# Fitting a minibinder to a bacterial SRPBCC protein

How does a small protein grip a surface where oily, polar and charged groups lie side by side? Burying hydrocarbon releases water, but burying a polar group costs energy unless it finds a new partner. Our target, a bacterial SRPBCC domain-containing protein, poses this problem across a site built mostly of loops and helix.

Target sequence: MKNLFLWILIISISQVVFSQETEKPKPRYDIFSFEKEVTLPGTPVQIFDAATGDISGWWDHSFSENPKKFFIEAKPGGGFYEIFDDEGNGVLHATVIYSKRPEMIRFDGPLGLSGRAVQVVTTYQFSESGKDSTLMKVSVHGSGEMEEGMPAIVEKVWEHFIFERFKPFIEAGKHVK

Starting binder, 65 residues: RVTVHDIDSGIPRPRYVYVVFRDEDGDDVEIVFVPLPAPTDDEEAVRAYALEKAREVRAARRARR

A model of the two together, with the target as the first chain:
Amino acid sequence: MKNLFLWILIISISQVVFSQETEKPKPRYDIFSFEKEVTLPGTPVQIFDAATGDISGWWDHSFSENPKKFFIEAKPGGGFYEIFDDEGNGVLHATVIYSKRPEMIRFDGPLGLSGRAVQVVTTYQFSESGKDSTLMKVSVHGSGEMEEGMPAIVEKVWEHFIFERFKPFIEAGKHVK
Amino acid sequence: RVTVHDIDSGIPRPRYVYVVFRDEDGDDVEIVFVPLPAPTDDEEAVRAYALEKAREVRAARRARR
Repeated sequence: MKNLFLWILIISISQVVFSQETEKPKPRYDIFSFEKEVTLPGTPVQIFDAATGDISGWWDHSFSENPKKFFIEAKPGGGFYEIFDDEGNGVLHATVIYSKRPEMIRFDGPLGLSGRAVQVVTTYQFSESGKDSTLMKVSVHGSGEMEEGMPAIVEKVWEHFIFERFKPFIEAGKHVK
Repeated sequence: RVTVHDIDSGIPRPRYVYVVFRDEDGDDVEIVFVPLPAPTDDEEAVRAYALEKAREVRAARRARR
């Protein structure tokens, strides 16, 4: 009897402490936007073509372990999509809603926010930045259902894509076939 | 105060998660990317692993300051 009461008290305290350390984020309505800029070696056409088409060389956040294809079809109505396997299973991450090579591409789709009632519009813009150099601007606008803190995470993920993946990919010349 | 996010929400067995560290006012003070060692449906195990690894990363970052 005495030992049972002690065990009940210990279990209750442990649950309270554990809950406070690993709180699950609460859903809310939010709206956010940000813009990132990067200067890259090469012409706007070269950088546009590296940022579209087969992006598997630099895009490292995937829904499948080893995607068979990761691609952006740079045309209105084109897909930003991932194919998981040889059976054609996959996900449409976004739809291209504007494309004018080499100046701009815009797509509408949740990307990593999939499964939420959210709209995300992403735009790449490319312009000359001196001799054989391109300024790339990435703007992201999101609104709708998302967990608290998600806008800051989305911004950090785009910093990763741009500065830790795409920029080194270009600077190493991996985009030249 | 610590929360764990899954940016691949809506897809089972995420490949990575984010751990957000917050102050008493609820402001984000640090975010850590945590790659997961294997696919799993066990959300509680993912959260426990992610928190452990994120605390290690945060400690290492603060030690360099």

Every structure and outcome here is computed from modelled interfaces, and none is measured. The starting design has no reliable docked position. Each variant is built from, and compared with, the current lead.

## 1. What does Y16->F/I31->V do to the starting design?

It is predicted to bind better, and the variant becomes the current lead. The binder now settles into place, with F16 on its second strand against target H61, and V31 on its third against target A152, I153 and K156. One swap removes a hydroxyl and the other a methyl group; their contributions cannot be separated here.

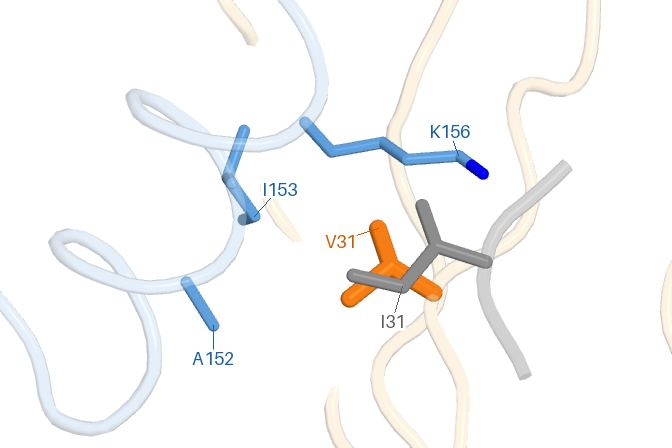
I31->V beside target A152, I153 and K156, with the old side chain gray, the new one orange and target residues blue. The close-ups each come from a single predicted structure, whose polar contacts are dashed; the text counts only contacts that most of the models share.

## 2. How does S9->N/V20->Y compare?

This variant is predicted to bind far worse and is dropped. In the current lead, loop residue S9 hydrogen-bonds to target R116, and V20 on the second strand rests on target I153. With both enlarged, the model finds no convincing placement, so neither swap can yet be singled out.

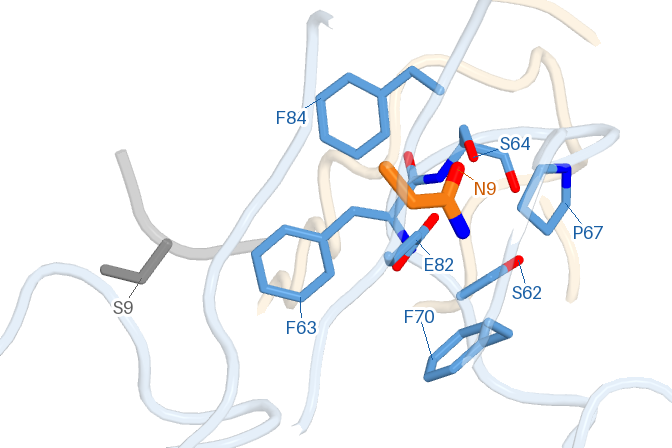
S9->N, overlaid on the earlier design's pose, near target S62, F63, S64 and F84.

## 3. What about V20->Y alone?

Predicted binding is worse, so the current lead stays. Replacing the compact valine that touches target I153 with a large ring is enough to leave the docking uncertain. The loss is smaller than before, suggesting that S9->N adds a cost of its own.

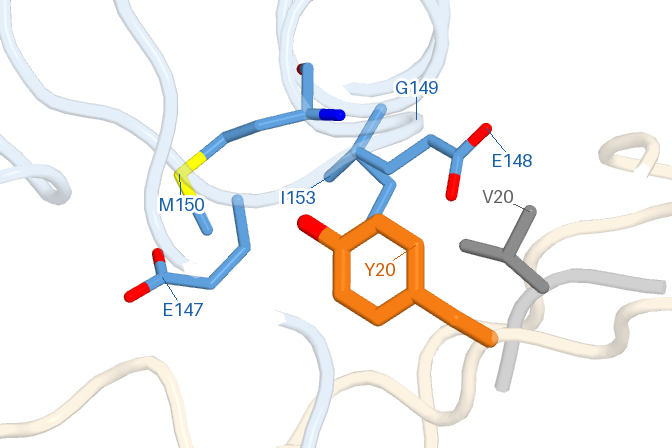
V20->Y among target E147, E148, G149, M150 and I153.

## 4. What happens with I7->F/P12->A/V20->Y?

The trio is predicted to bind better, and all three swaps carry forward. In the binder's loop, I7 only grazes target G112, whereas F7 lies against the hydrophobic L113, M150 and I153. A12 reaches target F63, where proline has no lasting contact. The pose shifts: Y20 covers target G149 and A152, binder S9 trades its bond to R116 for contact with F63 and S114, and binder I11 meets F84.

The same tyrosine thus fares differently in different company. The loop swaps probably allow a pose that accommodates it, though neither is tested alone.

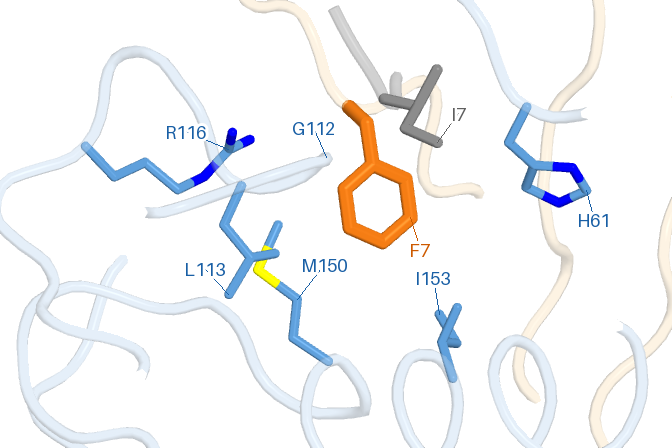
I7->F with target H61, G112, L113, R116, M150 and I153.

## 5. Where does the reversal V31->I lead?

It leads to better predicted binding and a new current lead. Valine touches target I153 and K156; isoleucine also reaches A152, its extra methyl apparently improving the fit against the helix. Binder F7 gains target V154 and binder D8 gains a backbone hydrogen bond to R116, although binder R22 loses its salt bridge to E148.

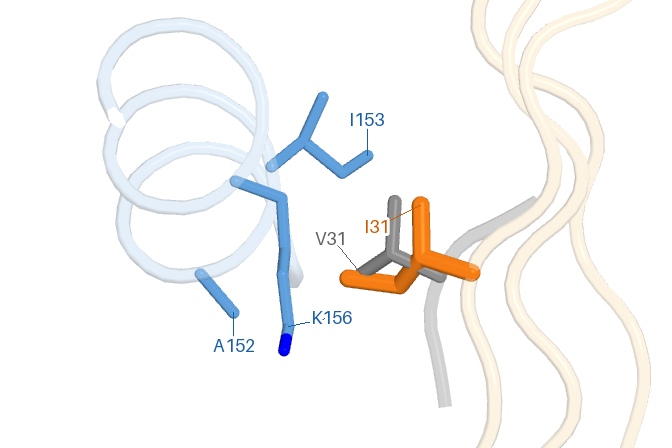
V31->I beside target A152, I153 and K156.

## 6. How does the target receive F7->Y/Y20->Q/R22->E?

The variant is predicted to bind far worse and is set aside. Y7 loses phenylalanine's hydrophobic partners and merely brushes target G112 and R116. On the second strand, Q20 keeps only a glancing contact with target G149, and E22 loses arginine's faint contact with E148 and G149. A hydroxyl may be costly in the oily patch, but the lost ring at 20 and the charge reversal could also contribute.

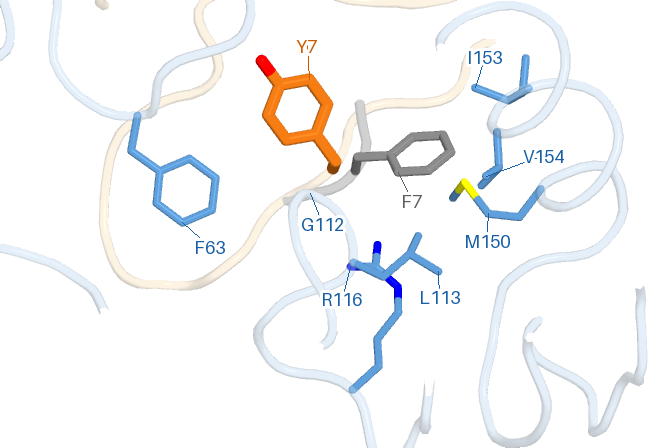
F7->Y with target L113, M150, I153 and V154, alongside G112 and R116.

## 7. What follows from F33->Q?

Far worse predicted binding follows, so phenylalanine stays. On the third strand, F33 lies against target K156, V157 and H160. Glutamine instead hydrogen-bonds to target H61, while the pose shifts and binder Y18 and R15 lose packing on H61 and a bond to S62, respectively. One new hydrogen bond seems a poor exchange for a broad aromatic face.

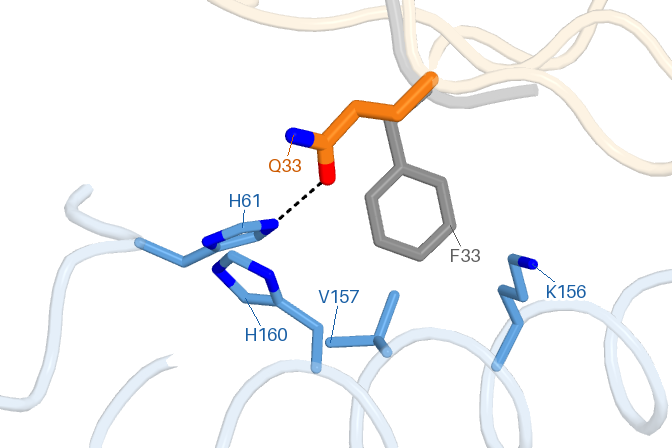
F33->Q among target H61, K156, V157 and H160.

## 8. How does S9->N/I11->P/I31->V fare?

It is predicted to bind far worse, leaving the current lead in place. In a shifted pose, N9 keeps target F63 but loses S114, and P11 gives up isoleucine's hold on F63 and F84. V31 retains all three helix partners. Proline may distort the loop as well as shorten its reach, but the other two swaps are already suspect.

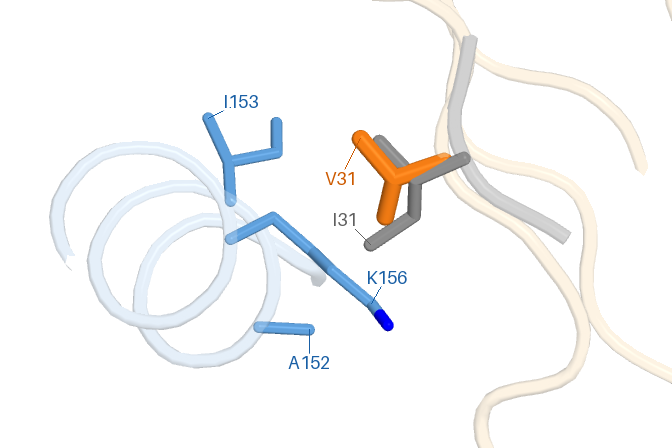
I31->V against target A152, I153 and K156.

## 9. What is the effect of V29->E?

This variant is predicted to bind better and takes over as the current lead. Neither valine nor glutamate at this third-strand position touches the target consistently. Binder F33 gains contact with target H61, but that also occurs in variant 6, so the contacts do not really explain the gain. Glutamate may simply suit a position facing water.

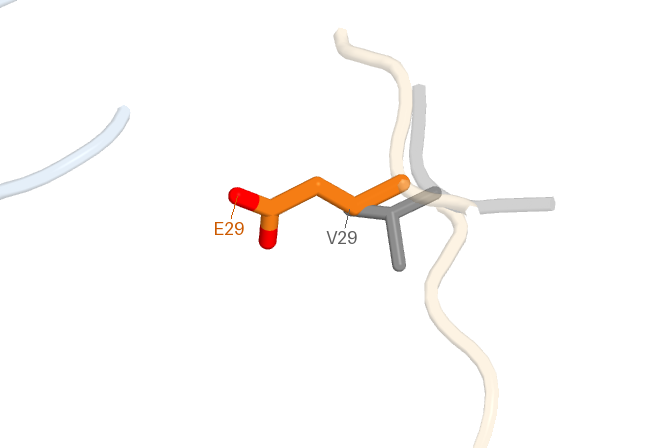
V29->E, with no target residue near enough to draw.

## 10. What comes of A12->V/Y20->W?

Predicted binding is far worse, and neither swap is kept. V12 scarcely meets target F63, on which alanine sits. W20 leaves target A152 and I153 for E148, keeping G149, and binder F7 loses L113. Larger side chains apparently do not guarantee closer packing, though either could be responsible.

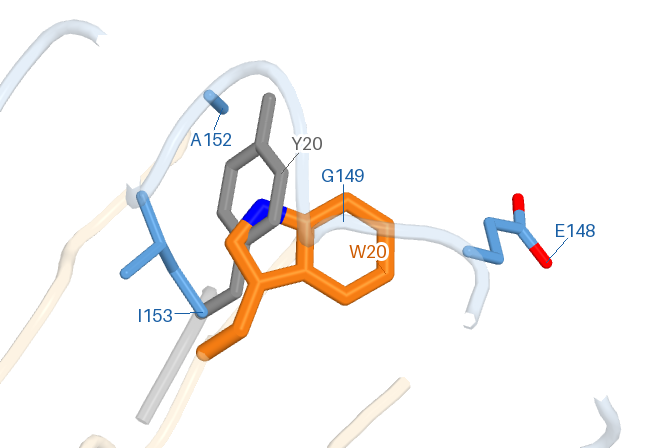
Y20->W with target E148, G149, A152 and I153.

## 11. What does V2->I/D8->Q bring?

The pair is predicted to bind far worse and is discarded. On the first strand, I2 touches target T22 and pairs backbones with E23, which valine only skims. In the loop, Q8 replaces the backbone bond to target R116 with packing and a hydrogen bond at F63. Meanwhile, binder S9 loses F63 and S114, and binder R15 loses D60. The new contacts may come at the expense of more useful ones.

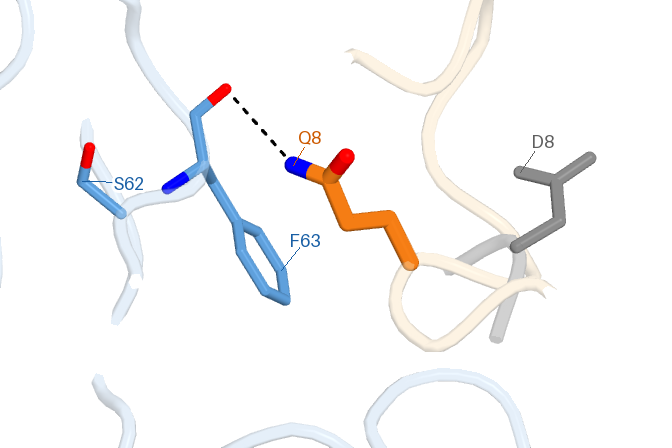
D8->Q beside target S62 and F63.

## 12. How does the design respond to Y18->Q/I31->L?

It is predicted to bind far worse, so the current lead stands. On the second strand, Y18 both hydrogen-bonds to target H61 and packs against H61, I153 and V157. Glutamine lacks that ring, and leucine branches differently from isoleucine. No dependable pose remains to show which matters more.

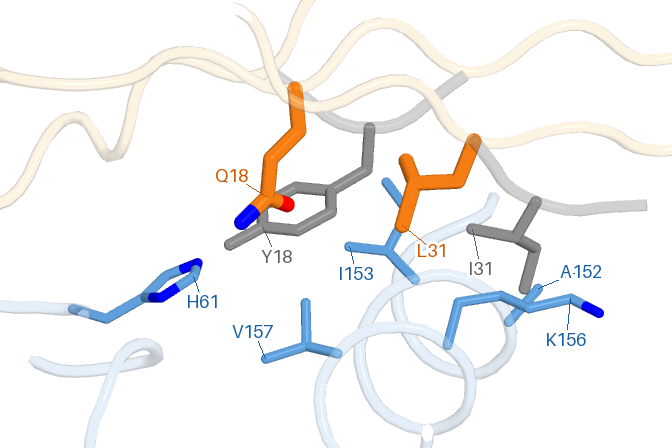
Y18->Q/I31->L with target H61, A152, I153, K156 and V157.

## 13. And I31->M by itself?

Again the variant is predicted to bind far worse, and isoleucine remains. Methionine keeps target K156 but loses A152 and I153, while binder R1 loses its salt bridge to E23. Since methionine is also hydrophobic, shape probably matters here: isoleucine and valine both branch next to the backbone, and both can reach all three partners.

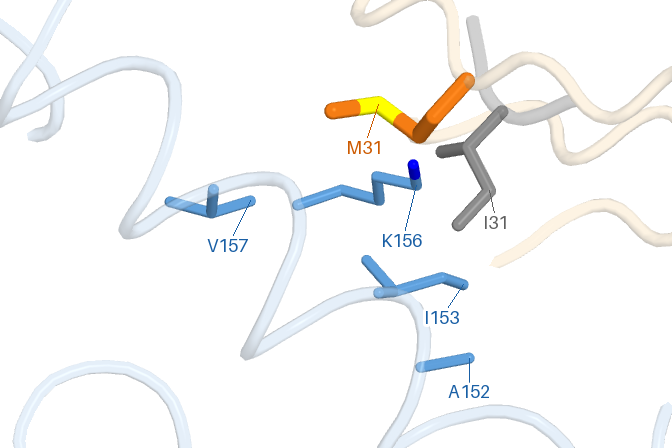
I31->M beside target A152, I153, K156 and V157.

## 14. What does F7->R do?

Far worse binding is predicted, and the swap is rejected. Phenylalanine nestles among target L113, M150, I153 and V154, while the arginine variant has no trustworthy placement. This patch likely cannot compensate a charged group for the water it would shed.

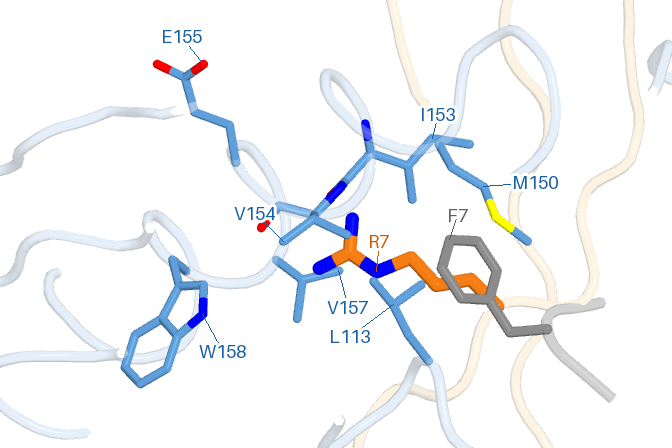
F7->R, overlaid on the earlier design's pose, near target L113, M150, I153 and V154.

## 15. How does I31->E/F33->L/A48->V turn out?

This combination is predicted to bind far worse and is not kept. It puts a charge where I31 meets target A152, I153 and K156, removes the ring spanning H61, K156, V157 and H160, and enlarges a binder helix residue that grazes target F18. The docking becomes uncertain. Earlier single swaps make positions 31 and 33 the likelier causes.

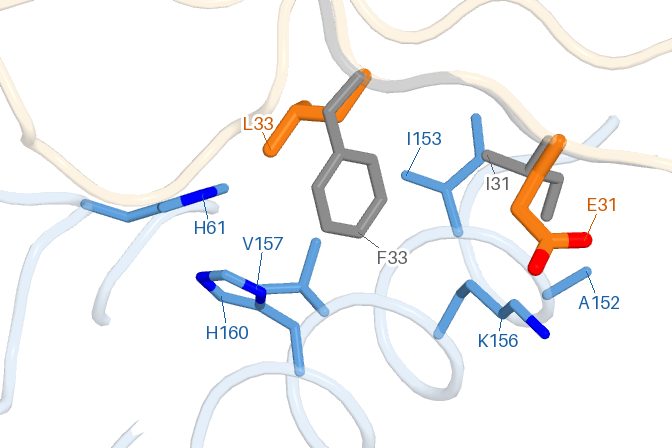
I31->E/F33->L, overlaid on the earlier design's pose, with target H61, A152, I153, K156, V157 and H160.

## 16. What happens with V2->R?

The variant is predicted to bind far worse, and valine stays. V2 hardly touches target E23, so one might expect arginine to add a salt bridge. Instead the model cannot place the binder with confidence, a result that this slight contact does not explain.

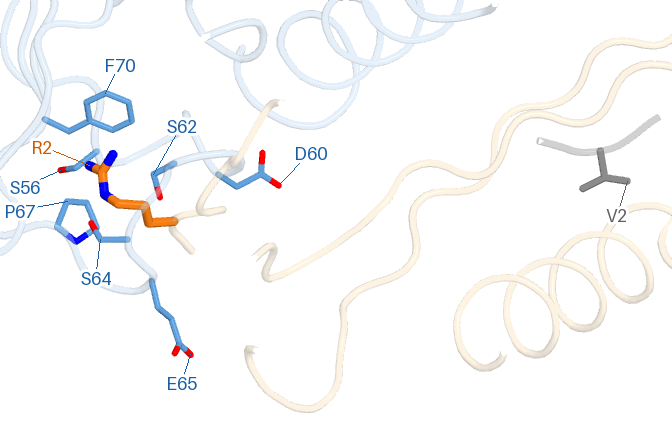
V2->R, overlaid on the earlier design's pose, near target D60, S62, S64 and E65.

## What does this target want from a binder?

The best design is variant 9, carrying I7->F/P12->A/Y16->F/V20->Y/V29->E. It has a confidently modelled interface and is predicted to bind far better than the start.

Final sequence: RVTVHDFDSGIARPRFVYVYFRDEDGDDEEIVFVPLPAPTDDEEAVRAYALEKAREVRAARRARR

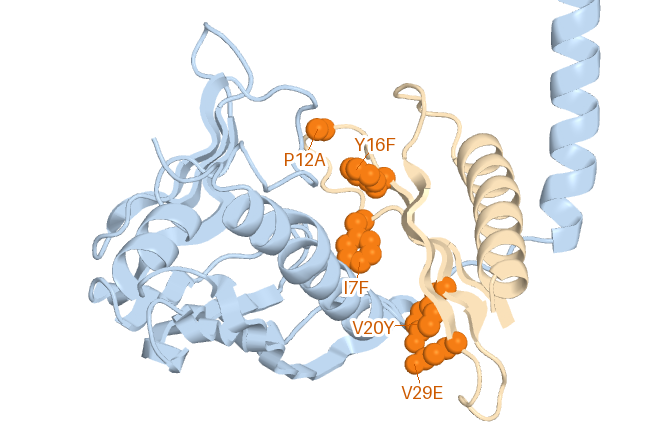
The final complex, target pale blue and binder pale orange, with side chains that differ from the start as orange spheres.

The predictions favor well-shaped hydrophobic cover for the target's M150 to H160 helix. Binder F7 fills the patch at L113, M150, I153 and V154, branched I31 fits A152, I153 and K156, and aromatic F33 spans H61, K156, V157 and H160. Binder F16 and Y18 also meet target H61. Y20 covers target G149, A152 and I153, but is favored only alongside the loop swaps.

At target F63, the favored loop keeps small S9 and A12 with hydrophobic I11, although these are never varied alone. Polar links complete the modelled interface: binder R1 to target E23 and E148, D8 to R116, and R15 to D60 and S62. Glutamate is favored at binder position 29, away from the target.

The predictions argue against arginine at binder positions 2 and 7, methionine at 31 and glutamine at 33, and more broadly against trading fitted nonpolar packing for extra polar contacts.